# A nanobody against a Methylobacterium DUF6894 protein

A glutamate on one of the target's loops sat within reach of both an arginine and a serine of our starting nanobody. Beyond that loop, the site ran across a strand and onto a largely hydrophobic helix face. The target was a DUF6894 domain-containing protein from an unclassified Methylobacterium. Every structure here was predicted, and every verdict on binding was computed from those structures rather than measured.

The target: MPRYHFNVYDGKSTLDQEGTELNSIEEARFAAVCLAGRIILENFKHICSSDEWRLEVADENGLLLIWLDFTMIESPIVETMRRRPNYQS

The starting nanobody: QVQLQESGGGLVQAGGSLRLSCAASGRTSSIKSMGWFRQAPGKEREFVAAVRWSGDSTYYADSVKGRFTISRDNAKNTVFLQMNSLKPEDTAVYYCAGDLINLSEGLLGYFLYWGKGTQVTVSS

Folding the sequences together gives this model.
């Protein structure tokens, strides 16, 4: 059964040393999307325009099979809005 | 989809023991790791223990090491938490959690499936 490693990079590296045996790359893709979604949901109060992180799925040989990039970008005008007297959301 | 159901909670005196069970149902073959979390009133949910299916890897919070043991019944997709030498500080709602992969220690907060919880109350 193929083994996949799920590594997360968000300014620090969280490396998956053990990995997980899954039946297929399709199962690995599904697990990667689920993990990424959980990361977003658990951190939604801290998401800002500078948030960037990457989830990589690799095989046992270190071959990168899937990667997901998350980026939050706000228009510069949003920062200007926050600096106005009487700023409202 | 996967559903998790905890059982075995209750009232126990300090120094006593309890054994919690978590039964998984649904597409249980997709589960590759399970764990336990707890939440006391007014506090954030905290990690207690986790087990991975294929590596005999177990992880424990420092506050429960040596007192709690997580184990798995492979035949029934059931995970147990044996809690010994219980203290009033262990009083909380205990949640079972499960995931599609062996989550790395730094990712243990991102379990996909969660049970509804079972109350454990330790009296002094």
């Amino acid at each position: 059964m193929p083994r996949y490693h799920f590594n997360v990079y968000d300014g620090k590296s969280t490396l998956d040393q053990e990995g997980t045996e899954l039946n297929s790359i399709e199962e690995a893709r599904f697990a990667a999307v689920c993990l990424a979604g959980r990361i977003i949901l658990e951190n939604f109060k801290h998401i800002c325009s500078s948030d960037e992180w990457r989830l990589e799925v690799a095989d046992e040989n270190g071959l990168l099979l899937i990667w997901l990039d998350f980026t939050m970008i706000e228009s510069p005008i949003v920062e200007t809005m926050r600096r106005r007297p009487n700023y409202q959301s | 989809q996967v559903q998790l159901q905890e059982s075995g909670g209750g009232l126990v005196q300090a120094g006593g023991s309890l054994r919690l069970s978590c039964a998984a149902s649904g597409r249980t073959s997709s589960i590759k790791s399970m764990g336990w979390f707890r939440q006391a009133p007014g506090k954030e949910r905290e990690f207690v223990a986790a087990v991975r299916w294929s590596g005999d890897s177990t992880y424990y919070a420092d506050s429960v090491k040596g007192r709690f043991t997580i184990s798995r019944d492979n035949a029934k997709n059931t995970v147990f938490l044996q809690m010994n030498s219980l203290k009033p500080e262990d009083t909380a709602v205990y949640y079972c959690a499960g995931d599609l992969i062996n989550l790395s220690e730094g990712l243990l907060g991102y379990f996909l499936y969660w049970g509804k919880g079972t109350q454990v109350t330790v009296s002094s």

Numbering ran sequentially along each chain, with no antibody scheme. At the start, the binder's CDR2 met that glutamate, target Glu18, while CDR1 rested on the same loop and CDR3 spanned loop, strand and helix. Each mutant was made from the best design so far, which I'll call the reference, and compared with it. All mutations were in the binder.

## CDR3 across the site

Binding was first evaluated for glycine in place of Asn102, which was predicted to hurt it badly. The asparagine had hydrogen-bonded to the backbone of target Gly19, and through its own backbone to target Thr20. With glycine, the nanobody could not be placed reliably. Losing the side chain and adding flexibility may both have unsettled CDR3.

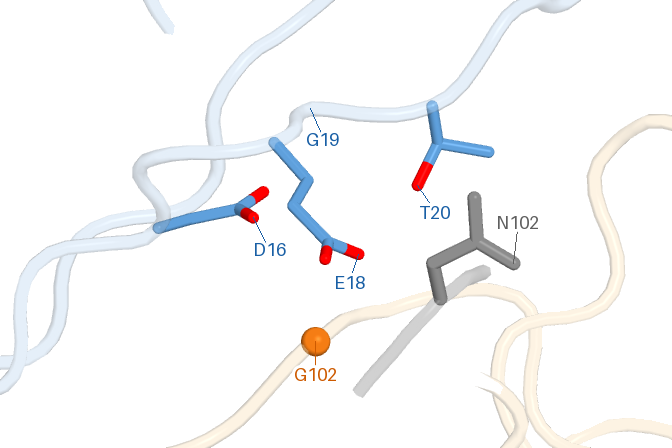
Glycine (orange) in place of binder Asn102 (gray), with target Asp16, Glu18, Gly19 and Thr20 in blue. Dashes in these pictures mark polar contacts in a single prediction; the discussion ignores those that don't recur across predictions.

With phenylalanine in place of Tyr110, the modelled interface was plausibly far less stable. The tyrosine had lain against Leu35, Arg38, Ile39 and Glu42 of the target helix and hydrogen-bonded to its Asn43. No trustworthy arrangement emerged for the mutant. Since only the hydroxyl was removed, its bond to Asn43 probably helped seat the ring.

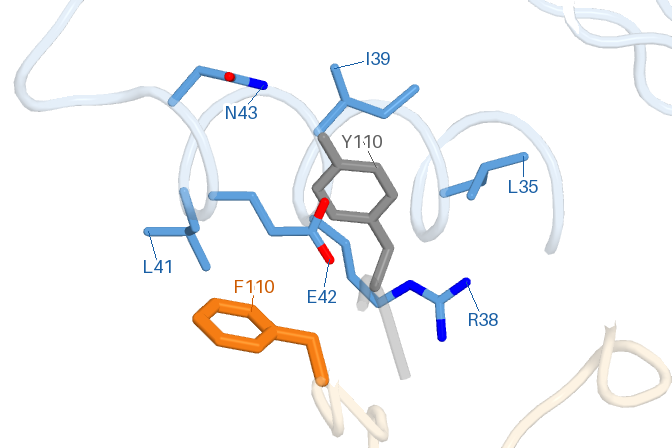
Phenylalanine in place of binder Tyr110, with target Leu35, Arg38, Ile39, Glu42 and Asn43.

Given isoleucine in place of Leu107, the binder's hold was expected to loosen sharply. Leucine had nestled against target Val8 and Thr14, whereas the mutant's position on the target was uncertain. These side chains are isomers, so I would suspect shape: isoleucine branches closer to the backbone.

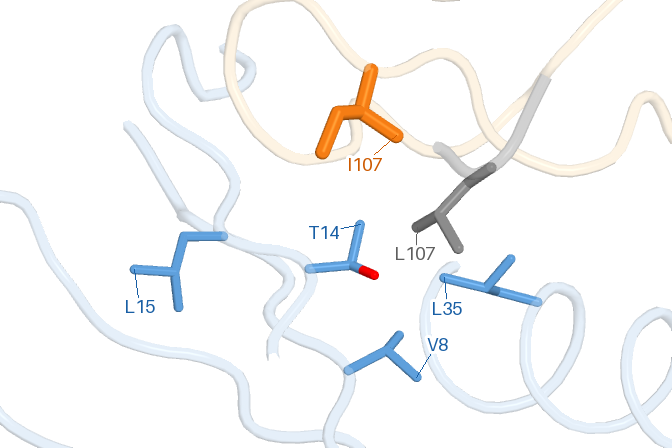
Isoleucine in place of binder Leu107, laid onto the earlier design's pose, with target Val8, Thr14, Leu15 and Leu35.

## Around the target's acidic loop

The mutant with proline in place of Ser54, set against the reference, was predicted to be an equivalent binder. This CDR2 serine had only grazed target Arg3 and Glu18, and proline only grazed target Glu21. Binder Tyr59 gained a hydrogen bond to Glu18 without evident benefit, and the mutation was not kept.

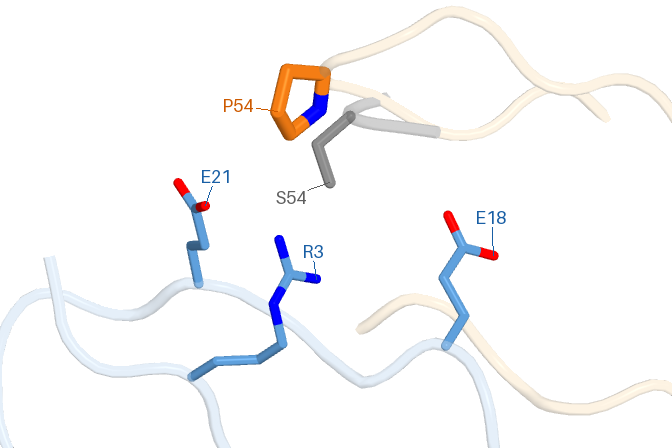
Proline in place of binder Ser54, with target Arg3, Glu18 and Glu21.

In terms of computed binding, phenylalanine in place of Ile101 was a long step backward. Isoleucine had fitted against target Phe6 and Thr20, between strand and loop. The mutant found no dependable docking, perhaps because a rigid ring was too bulky for that space.

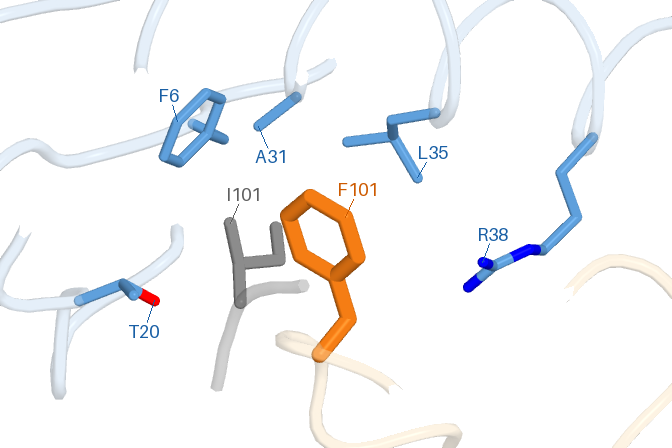
Phenylalanine in place of binder Ile101, with target Phe6, Thr20, Ala31, Leu35 and Arg38.

For histidine in place of Arg52, predicted affinity was improved. Arginine had leaned on target Glu18 and formed a salt bridge with it. Histidine kept the packing and offered a hydrogen bond instead, while binder Asn102 gained its own bond to Glu18. The compact ring may have let CDR2 and CDR3 share the carboxylate. This mutant became the reference.

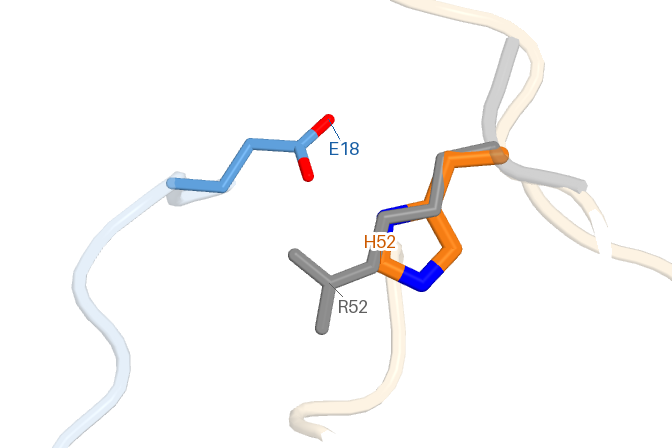
Histidine in place of binder Arg52, with target Glu18.

Binding was next computed for tyrosine in place of Ser54, which neither helped nor hurt. Serine's glancing contacts with target Arg3 and Glu18 disappeared, tyrosine found no lasting partner, and binder Asn102 stopped packing against Glu18. Position 54 again looked peripheral, and serine stayed.

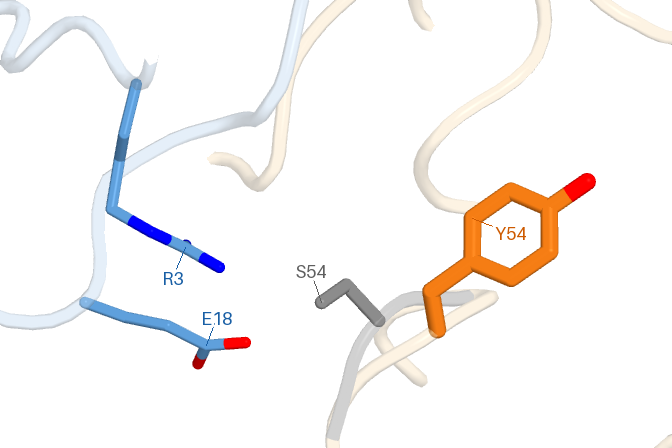
Tyrosine in place of binder Ser54, with target Arg3 and Glu18.

## The helix face

After arginine was put in place of Tyr110, the predicted interface was plausibly much less stable. Arginine touched target Ile39 and made a backbone hydrogen bond to Arg38, but tyrosine's wider packing and its bond to Asn43 were gone. New contact between binder Leu107 and target Leu35 did not compensate. The helix apparently favored ring and hydroxyl together.

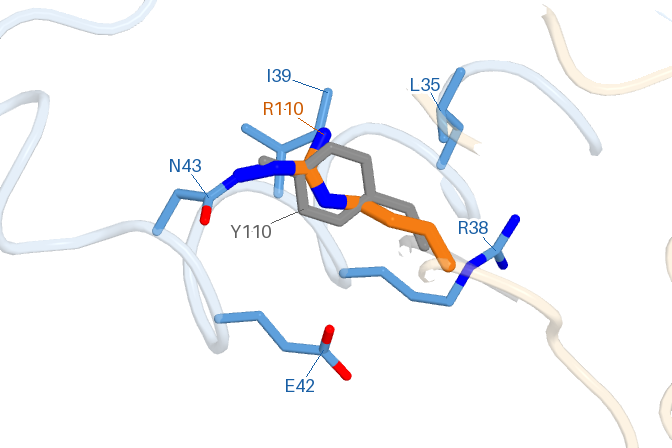
Arginine in place of binder Tyr110, with target Leu35, Arg38, Ile39, Glu42 and Asn43.

## Target Glu18 and the patch at Val8

With alanine in place of Ser57, the binder's grip was expected to hold. Serine had hydrogen-bonded to target Glu18, which alanine scarcely reached, so that bond seemed to contribute little by itself. The reference was unchanged.

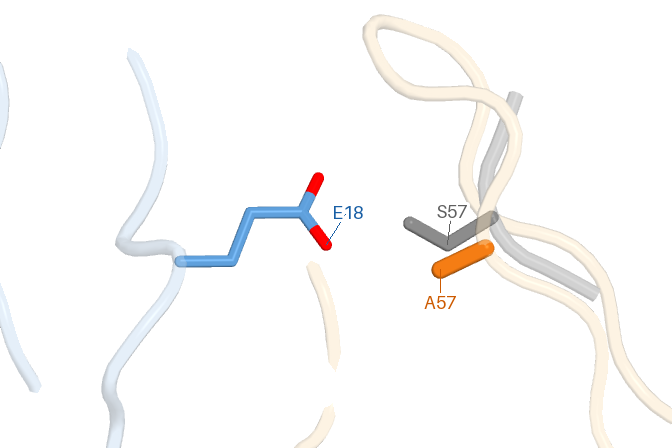
Alanine in place of binder Ser57, with target Glu18.

The mutant with isoleucine in place of Leu107, now set against the His52 reference, was predicted to be a weaker binder. Isoleucine kept the contacts with target Val8 and Thr14 and added Leu35, but binder Asn102 lost its hydrogen bond and packing with target Glu18. A change of shape here may have shifted other parts of CDR3.

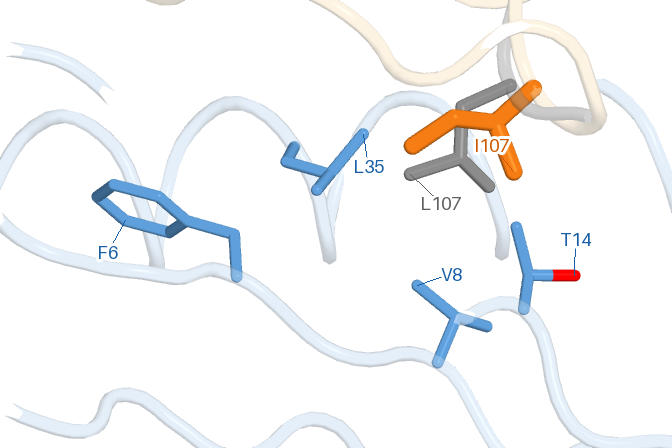
Isoleucine in place of binder Leu107, with target Phe6, Val8, Thr14 and Leu35.

In terms of modelled binding, threonine in place of Ser57 was an improvement. Like serine, it hydrogen-bonded to target Glu18. Meanwhile, binder Asn102 lost its packing against Glu18, and binder Phe111 its backbone bond to target Arg38. The contacts did not explain the gain, though the extra methyl might have steadied the hydroxyl. Thr57 joined His52 in the reference.

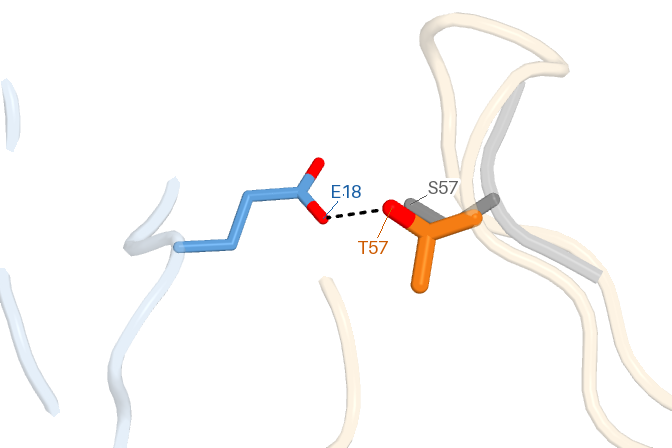
Threonine in place of binder Ser57, with target Glu18.

For phenylalanine in place of Leu107, computed affinity was compromised. The ring retained leucine's contacts with target Val8 and Thr14 and reached Leu35, as isoleucine had. Neither profited from touching more of the target, which suggested that leucine's particular fit mattered most.

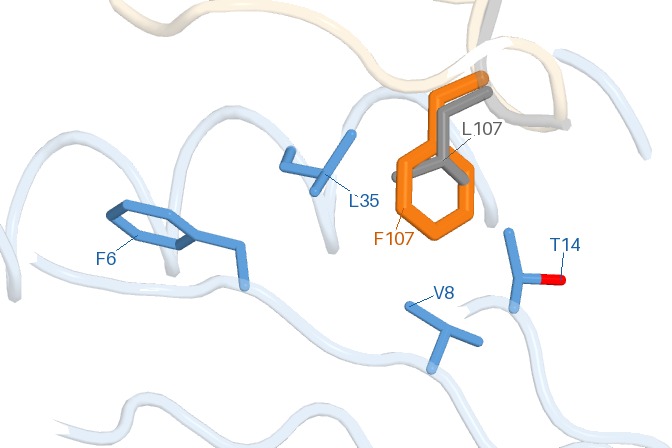
Phenylalanine in place of binder Leu107, with target Phe6, Val8, Thr14 and Leu35.

Binding was then evaluated for arginine in place of His52, a reversion that was predicted to hurt it. The salt bridge to target Glu18 returned, but histidine's contacts and binder Asn102's bond to Glu18 vanished. Binder Phe111 regained its bond to target Arg38, and binder Arg45 paired with target Glu42 while approaching the like-charged Arg38. Again, shared hydrogen bonding at Glu18 seemed preferable to the salt bridge.

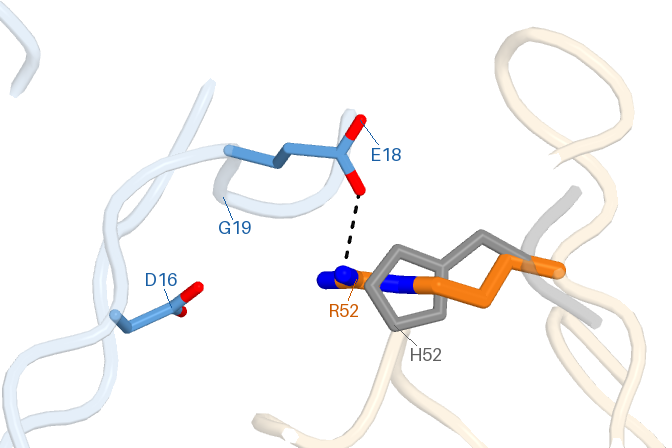
Arginine in place of binder His52, with target Asp16, Glu18 and Gly19.

## Near target Leu35 and Thr20

With tyrosine in place of Leu103, the modelled interface was plausibly far less stable. Leucine had merely brushed target Leu35, and tyrosine made no consistent contact. Binder Arg45 gained a salt bridge to target Glu42, while binder Asn102 lost its bond to target Glu18. These changes hardly explained so large a drop; the leucine may have supported the shape of CDR3.

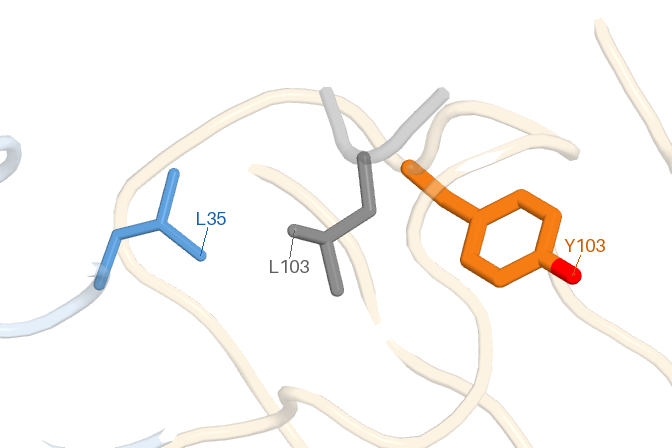
Tyrosine in place of binder Leu103, with target Leu35.

Given glutamate in place of Lys32, the binder's hold was expected to loosen. Both side chains rested on target Thr20, and binder Asn102 even regained packing against target Glu18. Charge was a likelier cause than contact, since the mutation put a carboxylate beside an already acidic loop.

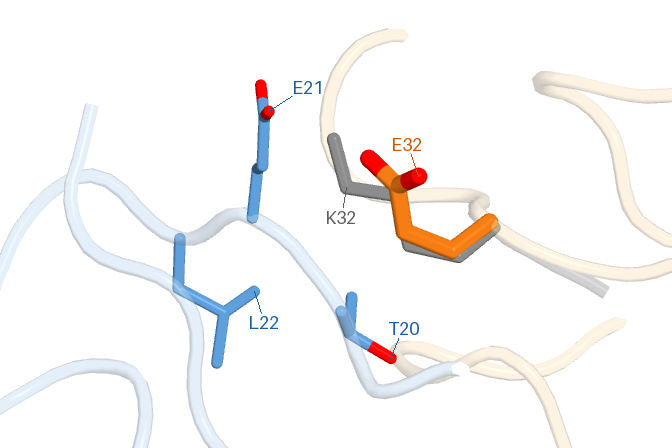
Glutamate in place of binder Lys32, with target Thr20, Glu21 and Leu22.

The mutant with tyrosine in place of Ile101, set against the reference, was predicted to be a far weaker binder. Tyrosine still met target Phe6 and Thr20 and added Leu35, and binder Phe111 recovered its bond to target Arg38. However, binder Leu100 came away from target Phe30. As with phenylalanine here, the ring probably crowded its surroundings.

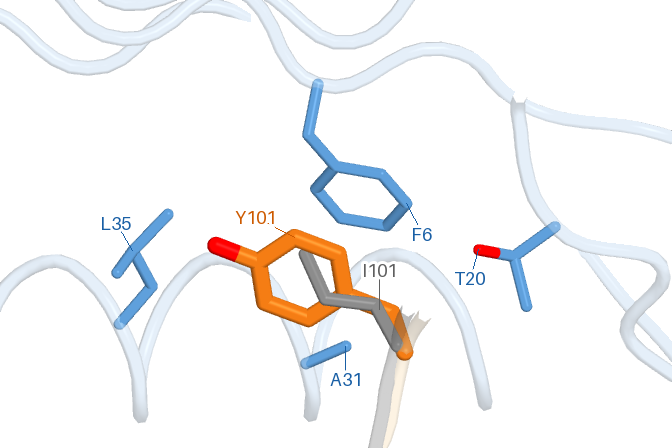
Tyrosine in place of binder Ile101, with target Phe6, Thr20, Ala31 and Leu35.

## The whole interface

The best design carried histidine in place of Arg52 and threonine in place of Ser57. Its interface was modelled with confidence, and it was predicted to bind better than the starting nanobody.

Its sequence: QVQLQESGGGLVQAGGSLRLSCAASGRTSSIKSMGWFRQAPGKEREFVAAVHWSGDTTYYADSVKGRFTISRDNAKNTVFLQMNSLKPEDTAVYYCAGDLINLSEGLLGYFLYWGKGTQVTVSS

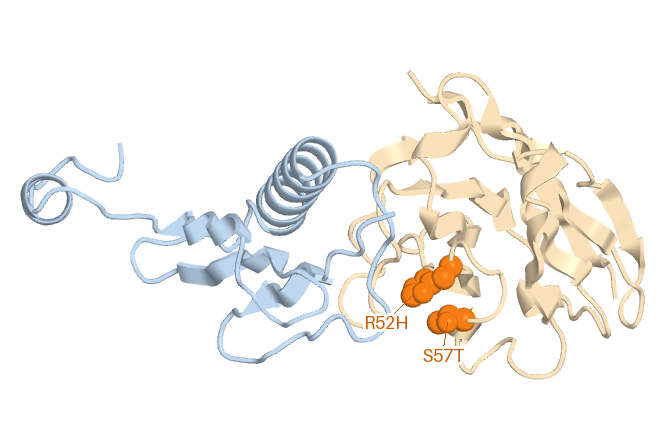
The final complex, with the target pale blue, the binder pale orange, and binder His52 and Thr57 as orange spheres.

So what did this target want? In CDR3, the predictions favored the original side chains: Tyr110 with its ring on the helix and its hydroxyl at target Asn43, Asn102 bonded to the loop, and aliphatic Ile101 and Leu107 against target Phe6 and Val8. Binder Leu100 and Leu112 also covered the helix, though neither was mutated. Around target Glu18, the predictions favored compact hydrogen-bonding partners, His52 and Thr57, while position 54 tolerated both replacements tried.

They disfavored aromatic rings at binder positions 101, 103 and 107, isoleucine at 107, glycine at 102, either substitute for Tyr110, and negative charge at 32. Extra contacts alone were a poor guide, and the predicted gains came from refining CDR2 around the glutamate while leaving CDR3 intact.